The target is GrpE protein homolog from Dothideomycetes, and the binder is a nanobody. Both are numbered sequentially along the chains shown here.

Target sequence: MTDKILMATLKKHGLERFDPSPELERFDPNVHEAVFQTPMPDKEDGVCFFTQQKGFLLNGRVLRAAKVGVVKNS

Starting nanobody: QVQLQESGGGLVQPGGSLRLSCAASGSTSSPDIMGWYRQVPGKERELVATINTNGDTYFADSARGRFTISRGNAKNTVYLQMNNLKPEDTAVYYCWSLADSPSHEETWGQGTQVTVSS

Modelled complex:
């Protein structure tokens, strides 16, 4: 079964997958888990630059935190 | 304990190509993330590229469009193809891995020198 078909079915039941790195979302420990940190002077400190594992919301609540790499410039 | 062995470094002229390889051993599971950092003497190591077991990648702006990263079929090997090399790419390149599961243990290779000079 393709990932698209599975996700569309689960979305009908309130499950939403999210990926914070394409938009360089600021790290939030309520919804993200930092699995590593690295300095990147050309990016804002504390943004999610890489996603190891996407997160899930169920009816707006975090079911699984996204596992991310986070910029740490200091 | 994971151990990383790099190969493929060397001297190349500007515009040339090199392919770095890194093999991880000493673990029963593939690292969650593998990648490459580089370091110029007197400066901090900087991330060049990462790849996870799903094939998702990240590239530093300095590498984007010129470098590609891939993992071998067993996910224990990572390759960095570096094309159109420039003198500013001269550095020691370190293979890096992040362990699966809650420890998130980082492992570093011993480094391989890449020199881009005419």
């Amino acid at each position: 079964m393709t990932d698209k078909i599975l996700m569309a079915t689960l979305k009908k039941h309130g499950l939403e997958r999210f990926d914070p790195s394409p938009e360089l979302e600021r790290f939030d420990p309520n919804v993200h888990e930092a699995v590593f940190q690295t300095p990147m002077p050309d990016k804002e400190d504390g943004v999610c630059f890489f996603t190891q594992q996407k997160g899930f919301l169920l009816n707006g609540r975090v079911l699984r935190a996204a596992k991310v790499g986070v910029v740490k410039n200091s | 304990q994971v151990q990383l062995q790099e190969s493929g470094g060397g001297l190349v002229q500007p515009g040339g190509s090199l392919r770095l390889s890194c093999a991880a051993s000493g673990s029963t599971s593939s690292p969650d993330i593998m990648g490459w950092y580089r370091q110029v003497p007197g400066k901090e190591r900087e991330l060049v590229a990462t790849i996870n077991t799903n094939g998702d990648t990240y590239f530093a702006d300095s590498a984007r469009g010129r470098f590609t990263i891939s993992r071998g079929n067993a996910k224990n090997t990572v390759y960095l193809q570096m094309n159109n090399l420039k003198p500013e790419d001269t550095a020691v390149y370190y293979c890096w891995s992040l362990a699966d599961s809650p420890s998130h243990e980082e492992t570093w290779g011993q480094g391989t020198q890449v020199t881009v000079s005419s």

Every structure and every effect on binding described here was computed, not measured.

## Round 1: W96->V

The mutation W96->V is predicted to bind far worse than the starting design, which stayed the current lead. W96 sits in CDR3, where its broad aromatic ring packed against the target's F36. The model gave no trustworthy placement for V96, so its contacts can't be read. Valine is much smaller and not aromatic, so it probably covers less of that phenylalanine.

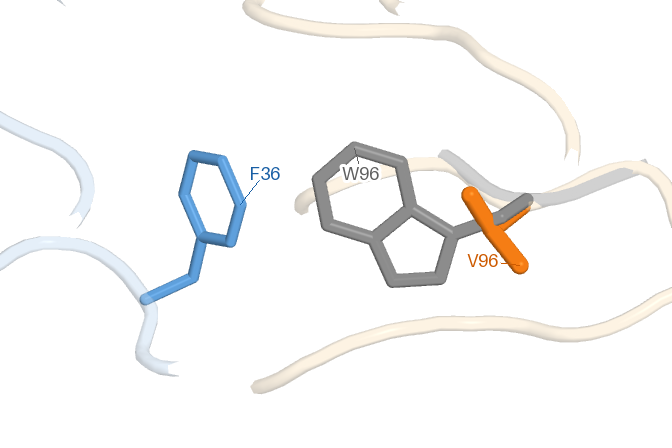
W96->V beside the target's F36, with the old side chain in gray, the new one in orange and the target in blue, the variant being laid onto the earlier design's pose. Here and below, any dashes link polar atoms that lie close in one sampled model; only those that persist from model to model count as bonds in the text.

## Round 2: I51->R, N54->F, Y58->V

This round changed three CDR2 residues together: I51->R, N54->F and Y58->V. Predicted affinity fell, and the lead was kept. The clearest change was at position 58. Y58 had packed on the target's M40, K43, F49 and F50, while V58 kept only the two phenylalanines, likely because valine is smaller. R51 and F54 made only the marginal contacts their predecessors had, with F50 and Q52. A new salt bridge from the binder's D100 to the target's K67 did not rescue the design. The three mutations can't be separated.

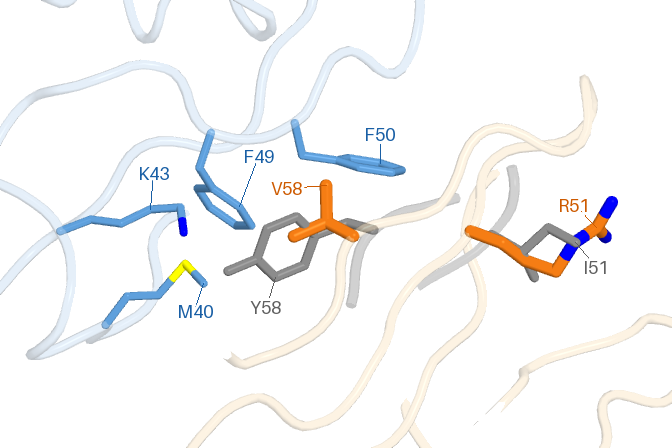
Y58->V and I51->R, with the target's M40, K43, F49 and F50.

## Round 3: T50->D

T50->D, also in CDR2, is expected to hurt binding badly, so the lead did not change. T50 had only a slight contact with the target's F50. With aspartate there, the model no longer settled on a reliable arrangement. A plausible reason is that a negative charge is poorly suited to a spot beside a nonpolar aromatic ring.

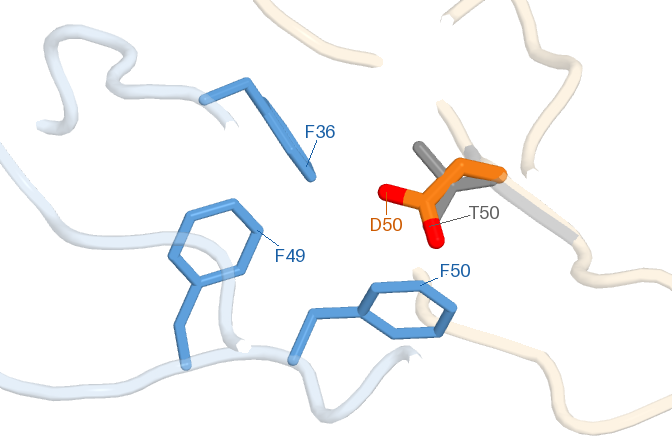
T50->D near the target's F36, F49 and F50, with the variant laid onto the earlier design's pose.

## Round 4: T57->E

T57->E left predicted affinity about where it was, and the mutation was not carried forward. Position 57 lies toward the end of CDR2 and only grazed the target's F50, before and after. Nearby, the binder's N52 gained a hydrogen bond to Q52 of the target, and D56 began to pack on F50. With so little contact of its own, residue 57 probably has little influence here.

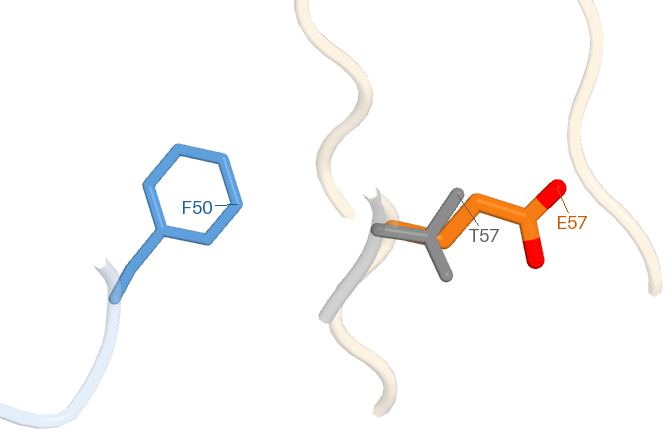
T57->E beside the target's F50.

## Round 5: I33->V

Shortening a CDR1 side chain with I33->V made almost no difference to the predicted ranking, and the lead stayed in place. I33 had packed on the target's F36, F50 and Q52; V33 kept the last two but lost F36. Elsewhere, the binder's H104 lost its hydrogen bond to the target's E33, while T50 packed more firmly on F50. Valine is still nonpolar, which may be why the loss was tolerated.

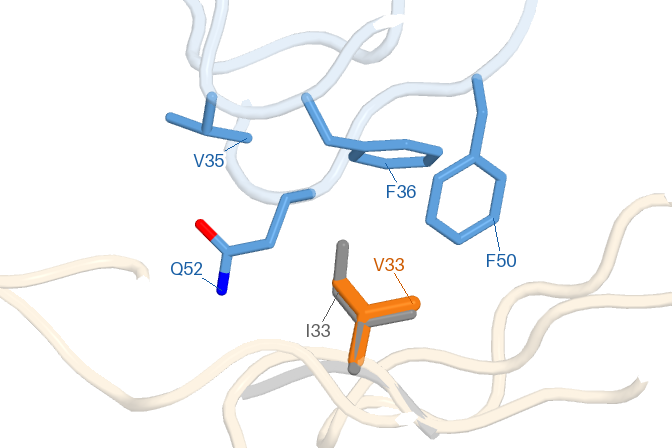
I33->V among the target's V35, F36, F50 and Q52.

## Round 6: N52->R

N52->R ranks lower than the current lead, which was retained. In CDR2, N52 packed on the target's F50, and its side chain hydrogen-bonded to the backbone of T51. R52 instead packed on T38 and bonded to the backbone of P39, in a different overall pose. Arginine is longer and positively charged, so it may not fit the place the small, neutral asparagine had occupied.

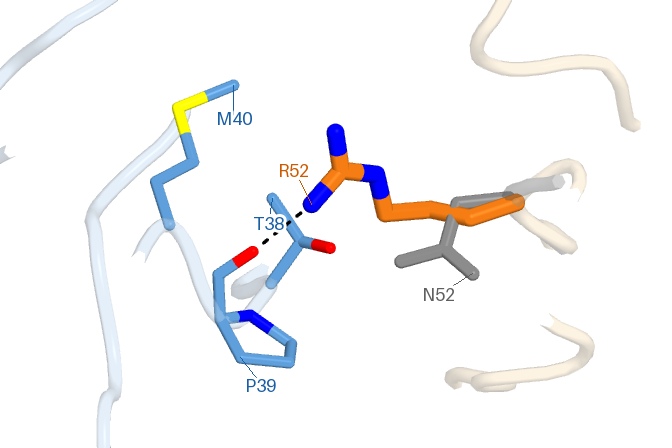
N52->R near the target's T38, P39 and M40, with the old binder laid onto the new pose.

## Round 7: N52->S

At the same position, N52->S is expected to reduce affinity sharply, and the lead held. The model could not place this variant with confidence, so there are no new contacts to compare with the old ones to F50 and T51. Serine is polar like asparagine but shorter, and may not reach far enough to replace both interactions.

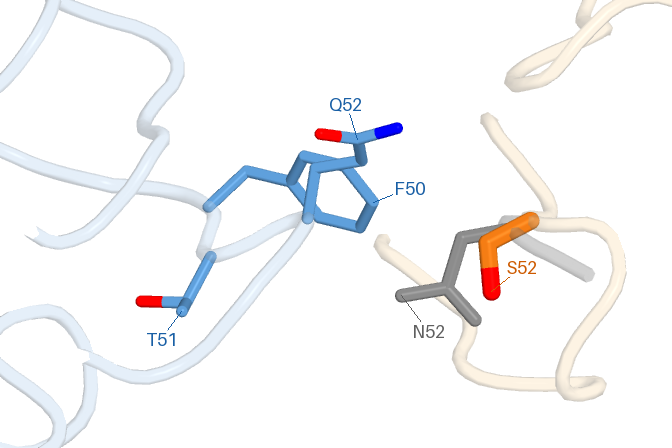
N52->S near the target's F50, T51 and Q52.

## Round 8: N54->E, D56->E, Y58->T

Here N54->E, D56->E and Y58->T were made together in CDR2. The combination is predicted to bind worse, and it was dropped. T58 hydrogen-bonded to the backbone of the target's F49 and still packed on F49 and F50, but lost Y58's contacts with M40 and K43. E56 formed a salt bridge with the target's K54 while sitting close to the like-charged D19, and E54 held no steady contact. The smaller side chain at 58 may have cost more than the new polar contacts returned, though the trio can't be untangled.

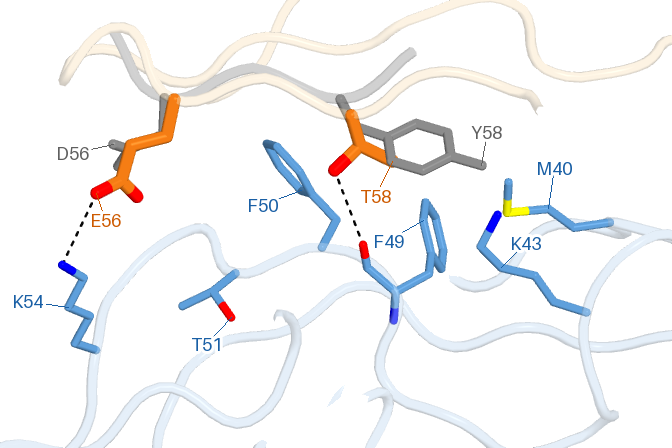
Y58->T and D56->E, with the target's M40, K43, F49, F50, T51 and K54.

## Round 9: N52->D

N52->D is predicted to bind much worse, leaving the lead as it was. Aspartate is close to asparagine in size but carries a negative charge. No dependable pose emerged, so the fate of the contacts with the target's F50 and T51 is unknown. Since size hardly changed, the added charge is the likeliest culprit.

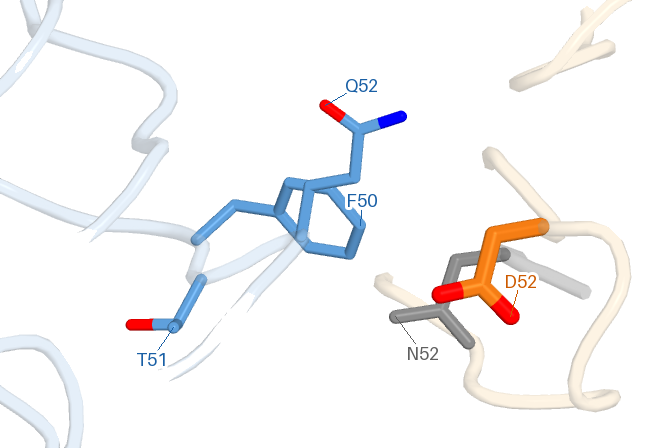
N52->D near the target's F50, T51 and Q52.

## Round 10: D32->L, N52->Q, W96->Y

This round combined D32->L in CDR1, N52->Q in CDR2 and W96->Y in CDR3. Predicted affinity dropped steeply, and the lead survived. D32 had packed on the target's Q52, N52 on F50 and W96 on F36, but the model offered no reliable view of their replacements. The contacts therefore can't say which mutation did the damage.

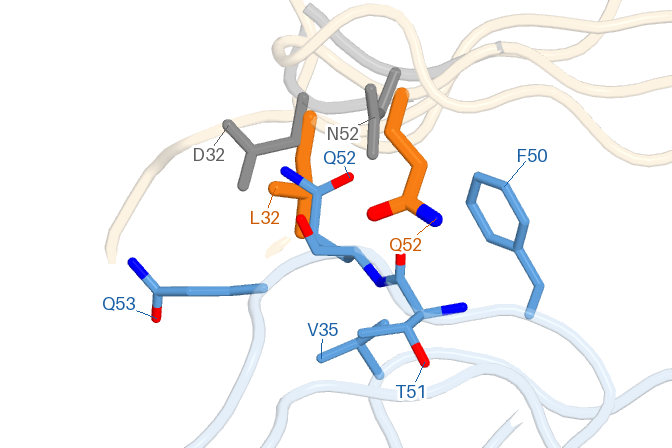
N52->Q and D32->L, laid onto the earlier design's pose, with the target's V35, F50, T51, Q52 and Q53.

## Round 11: D32->T, T57->V, H104->N

Another trio followed: D32->T in CDR1, T57->V in CDR2 and H104->N in CDR3. It is predicted to bind better, and became the current lead. T32 still packed on the target's Q52, V57 still only brushed F50, and N104 kept its packing on V35 but lost H104's hydrogen bond to E33. The binder's N52 gained a hydrogen bond to the target's Q52, and D56 packed on F50. Those same two gains came with no improvement in round 4, so the contacts don't fully explain the result, and no single mutation can take the credit.

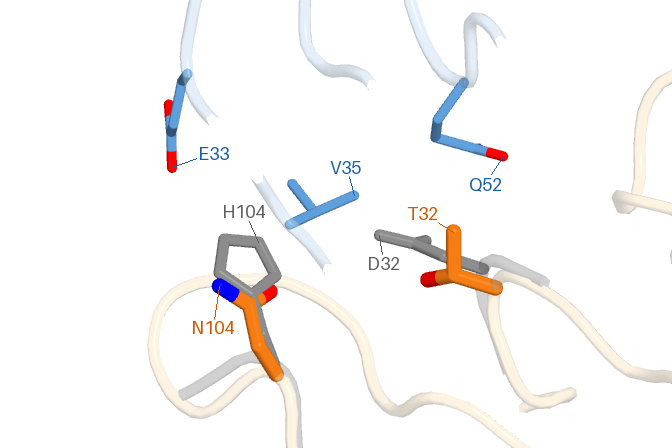
H104->N and D32->T, with the target's E33, V35 and Q52.

## Round 12: I33->L, N52->S, V57->L

Starting from the new lead, I33->L, N52->S and V57->L were combined. The result ranks far lower, so none was kept. S52 lost N52's packing on the target's F50 and Q52 along with its hydrogen bond to Q52. L33 kept F36 and F50 but let go of Q52, and L57 changed little. The loss at 52 fits serine's shorter reach, but the round does not isolate it.

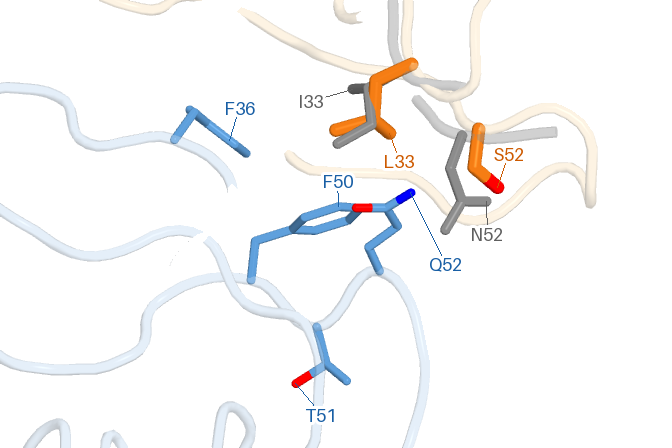
I33->L and N52->S near the target's F36, F50, T51 and Q52.

## Round 13: T32->E, N52->D, V57->T

T32->E, N52->D and V57->T together are expected to hurt badly, and the lead stood. T32 had packed on the target's Q52, which N52 also contacted. No clear arrangement was modelled for the variant. Two new negative charges in this area may be unfavorable, though their separate effects are unknown.

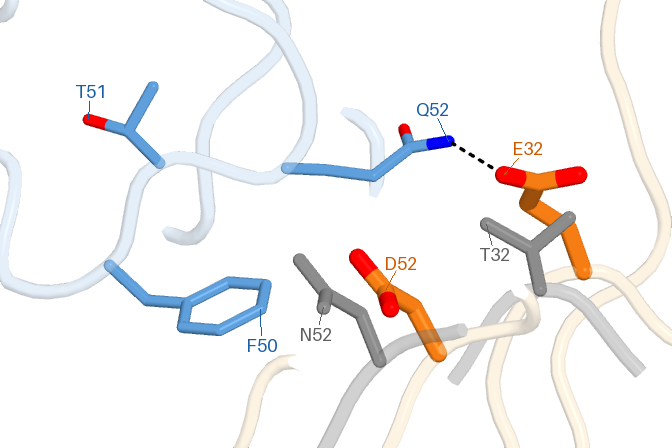
N52->D and T32->E near the target's F50, T51 and Q52.

## Round 14: Y58->N, W96->F, L98->G

This set touched CDR2 with Y58->N and CDR3 with W96->F and L98->G. It is predicted to bind far worse, so the lead was unchanged. Y58 had covered the target's M40, K43, F49 and F50, W96 had packed on F36, and L98 on V35 and F36. The new contacts could not be modelled reliably. All three replacements are smaller, which probably reduces nonpolar coverage, but the shares of blame are unclear.

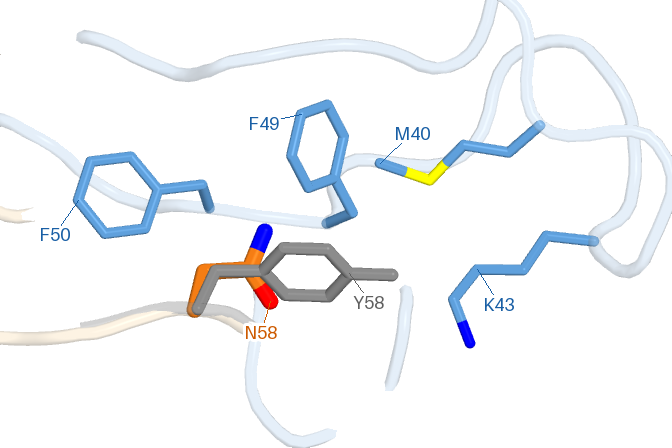
Y58->N, laid onto the earlier design's pose, with the target's M40, K43, F49 and F50.

## Round 15: T50->V

T50->V is predicted to enhance affinity, and this single mutation became part of the current lead. Where T50 had made only a slight contact with the target's F50, V50 packed on it properly. Valine is similar in size to threonine but fully nonpolar, which likely suits an aromatic neighbor better.

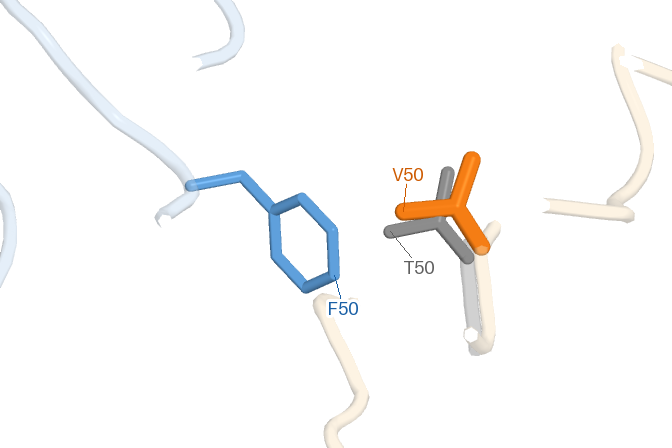
T50->V beside the target's F50.

## Round 16: V57->L

V57->L is expected to make little difference, and the lead kept its valine. L57 touched the target's F50 as lightly as V57 had, while the neighboring Y58 lost its packing on F50. The larger nonpolar side chain evidently found no better grip in the model.

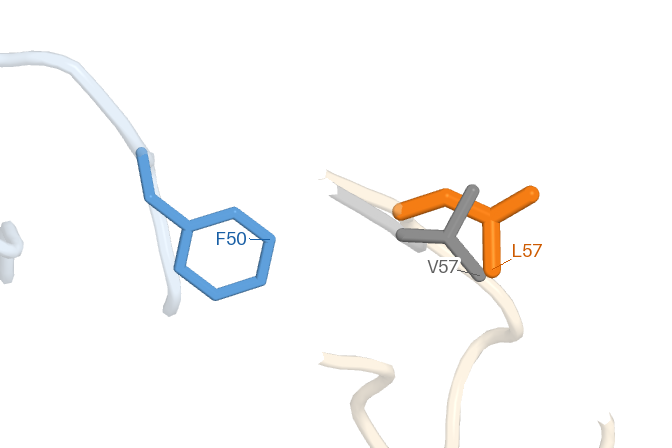
V57->L beside the target's F50.

## Round 17: N54->F

N54->F ranks level with the current lead and was not adopted. Both side chains made only marginal contact with the target's Q52. The binder's N52 exchanged its interactions with Q52 for a hydrogen bond to the backbone of T51. An aromatic ring seems to offer little where there is so little contact to build on.

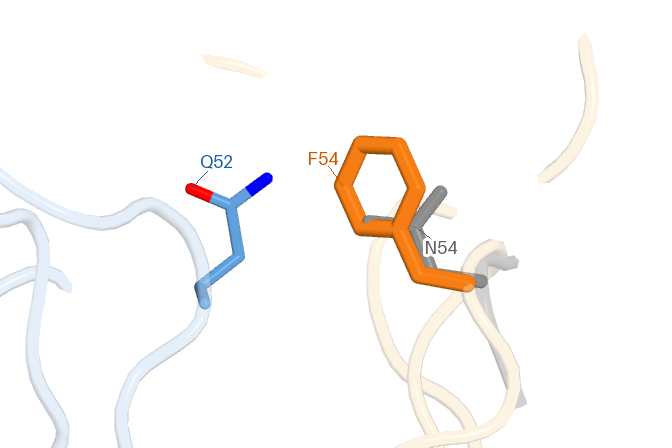
N54->F near the target's Q52.

## The final design

The best design overall is the one from round 15. It carries D32->T, T50->V, T57->V and H104->N, and is predicted to bind better than the starting nanobody, with moderate confidence in its modelled interface.

Final nanobody: QVQLQESGGGLVQPGGSLRLSCAASGSTSSPTIMGWYRQVPGKERELVAVINTNGDVYFADSARGRFTISRGNAKNTVYLQMNNLKPEDTAVYYCWSLADSPSNEETWGQGTQVTVSS

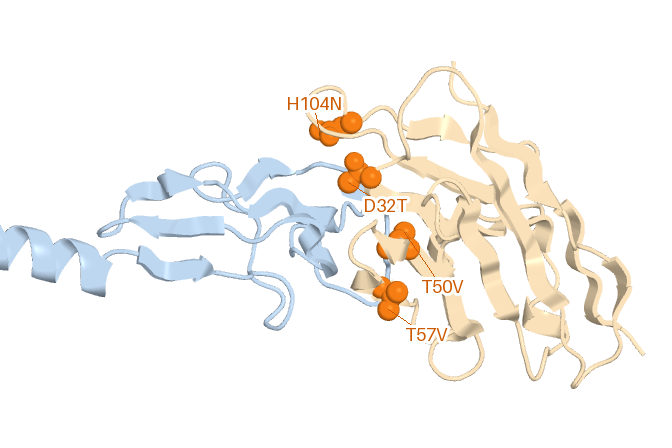
The whole final complex, with the target in pale blue, the binder in pale orange and the side chains that differ from the start as orange spheres.

## What this target wants from a binder

The predictions favor a mostly nonpolar surface built around the target's F36, F49 and F50, with a few well-placed polar contacts at its edge.

Position 50 gives the cleanest lesson: a small nonpolar valine is favored against F50, and a negative charge is to be avoided. Position 52 favors asparagine. Serine, aspartate and arginine each lowered the prediction on their own, and glutamine fared badly within a combination.

In CDR3, keep tryptophan at 96 to cover F36; valine was clearly unfavorable, while tyrosine and phenylalanine appeared only in poor combinations. Keeping L98 against V35 and F36, and a large aromatic tyrosine at 58 across M40, K43, F49 and F50, also looks sensible, but their replacements were never tested alone.

Position 33 wants a nonpolar side chain, and valine served about as well as isoleucine. Threonine at 32 and asparagine at 104 belonged to a favorable trio, so their individual value remains uncertain. Positions 54 and 57 tolerated the single changes tried, making them weak places to look for gains.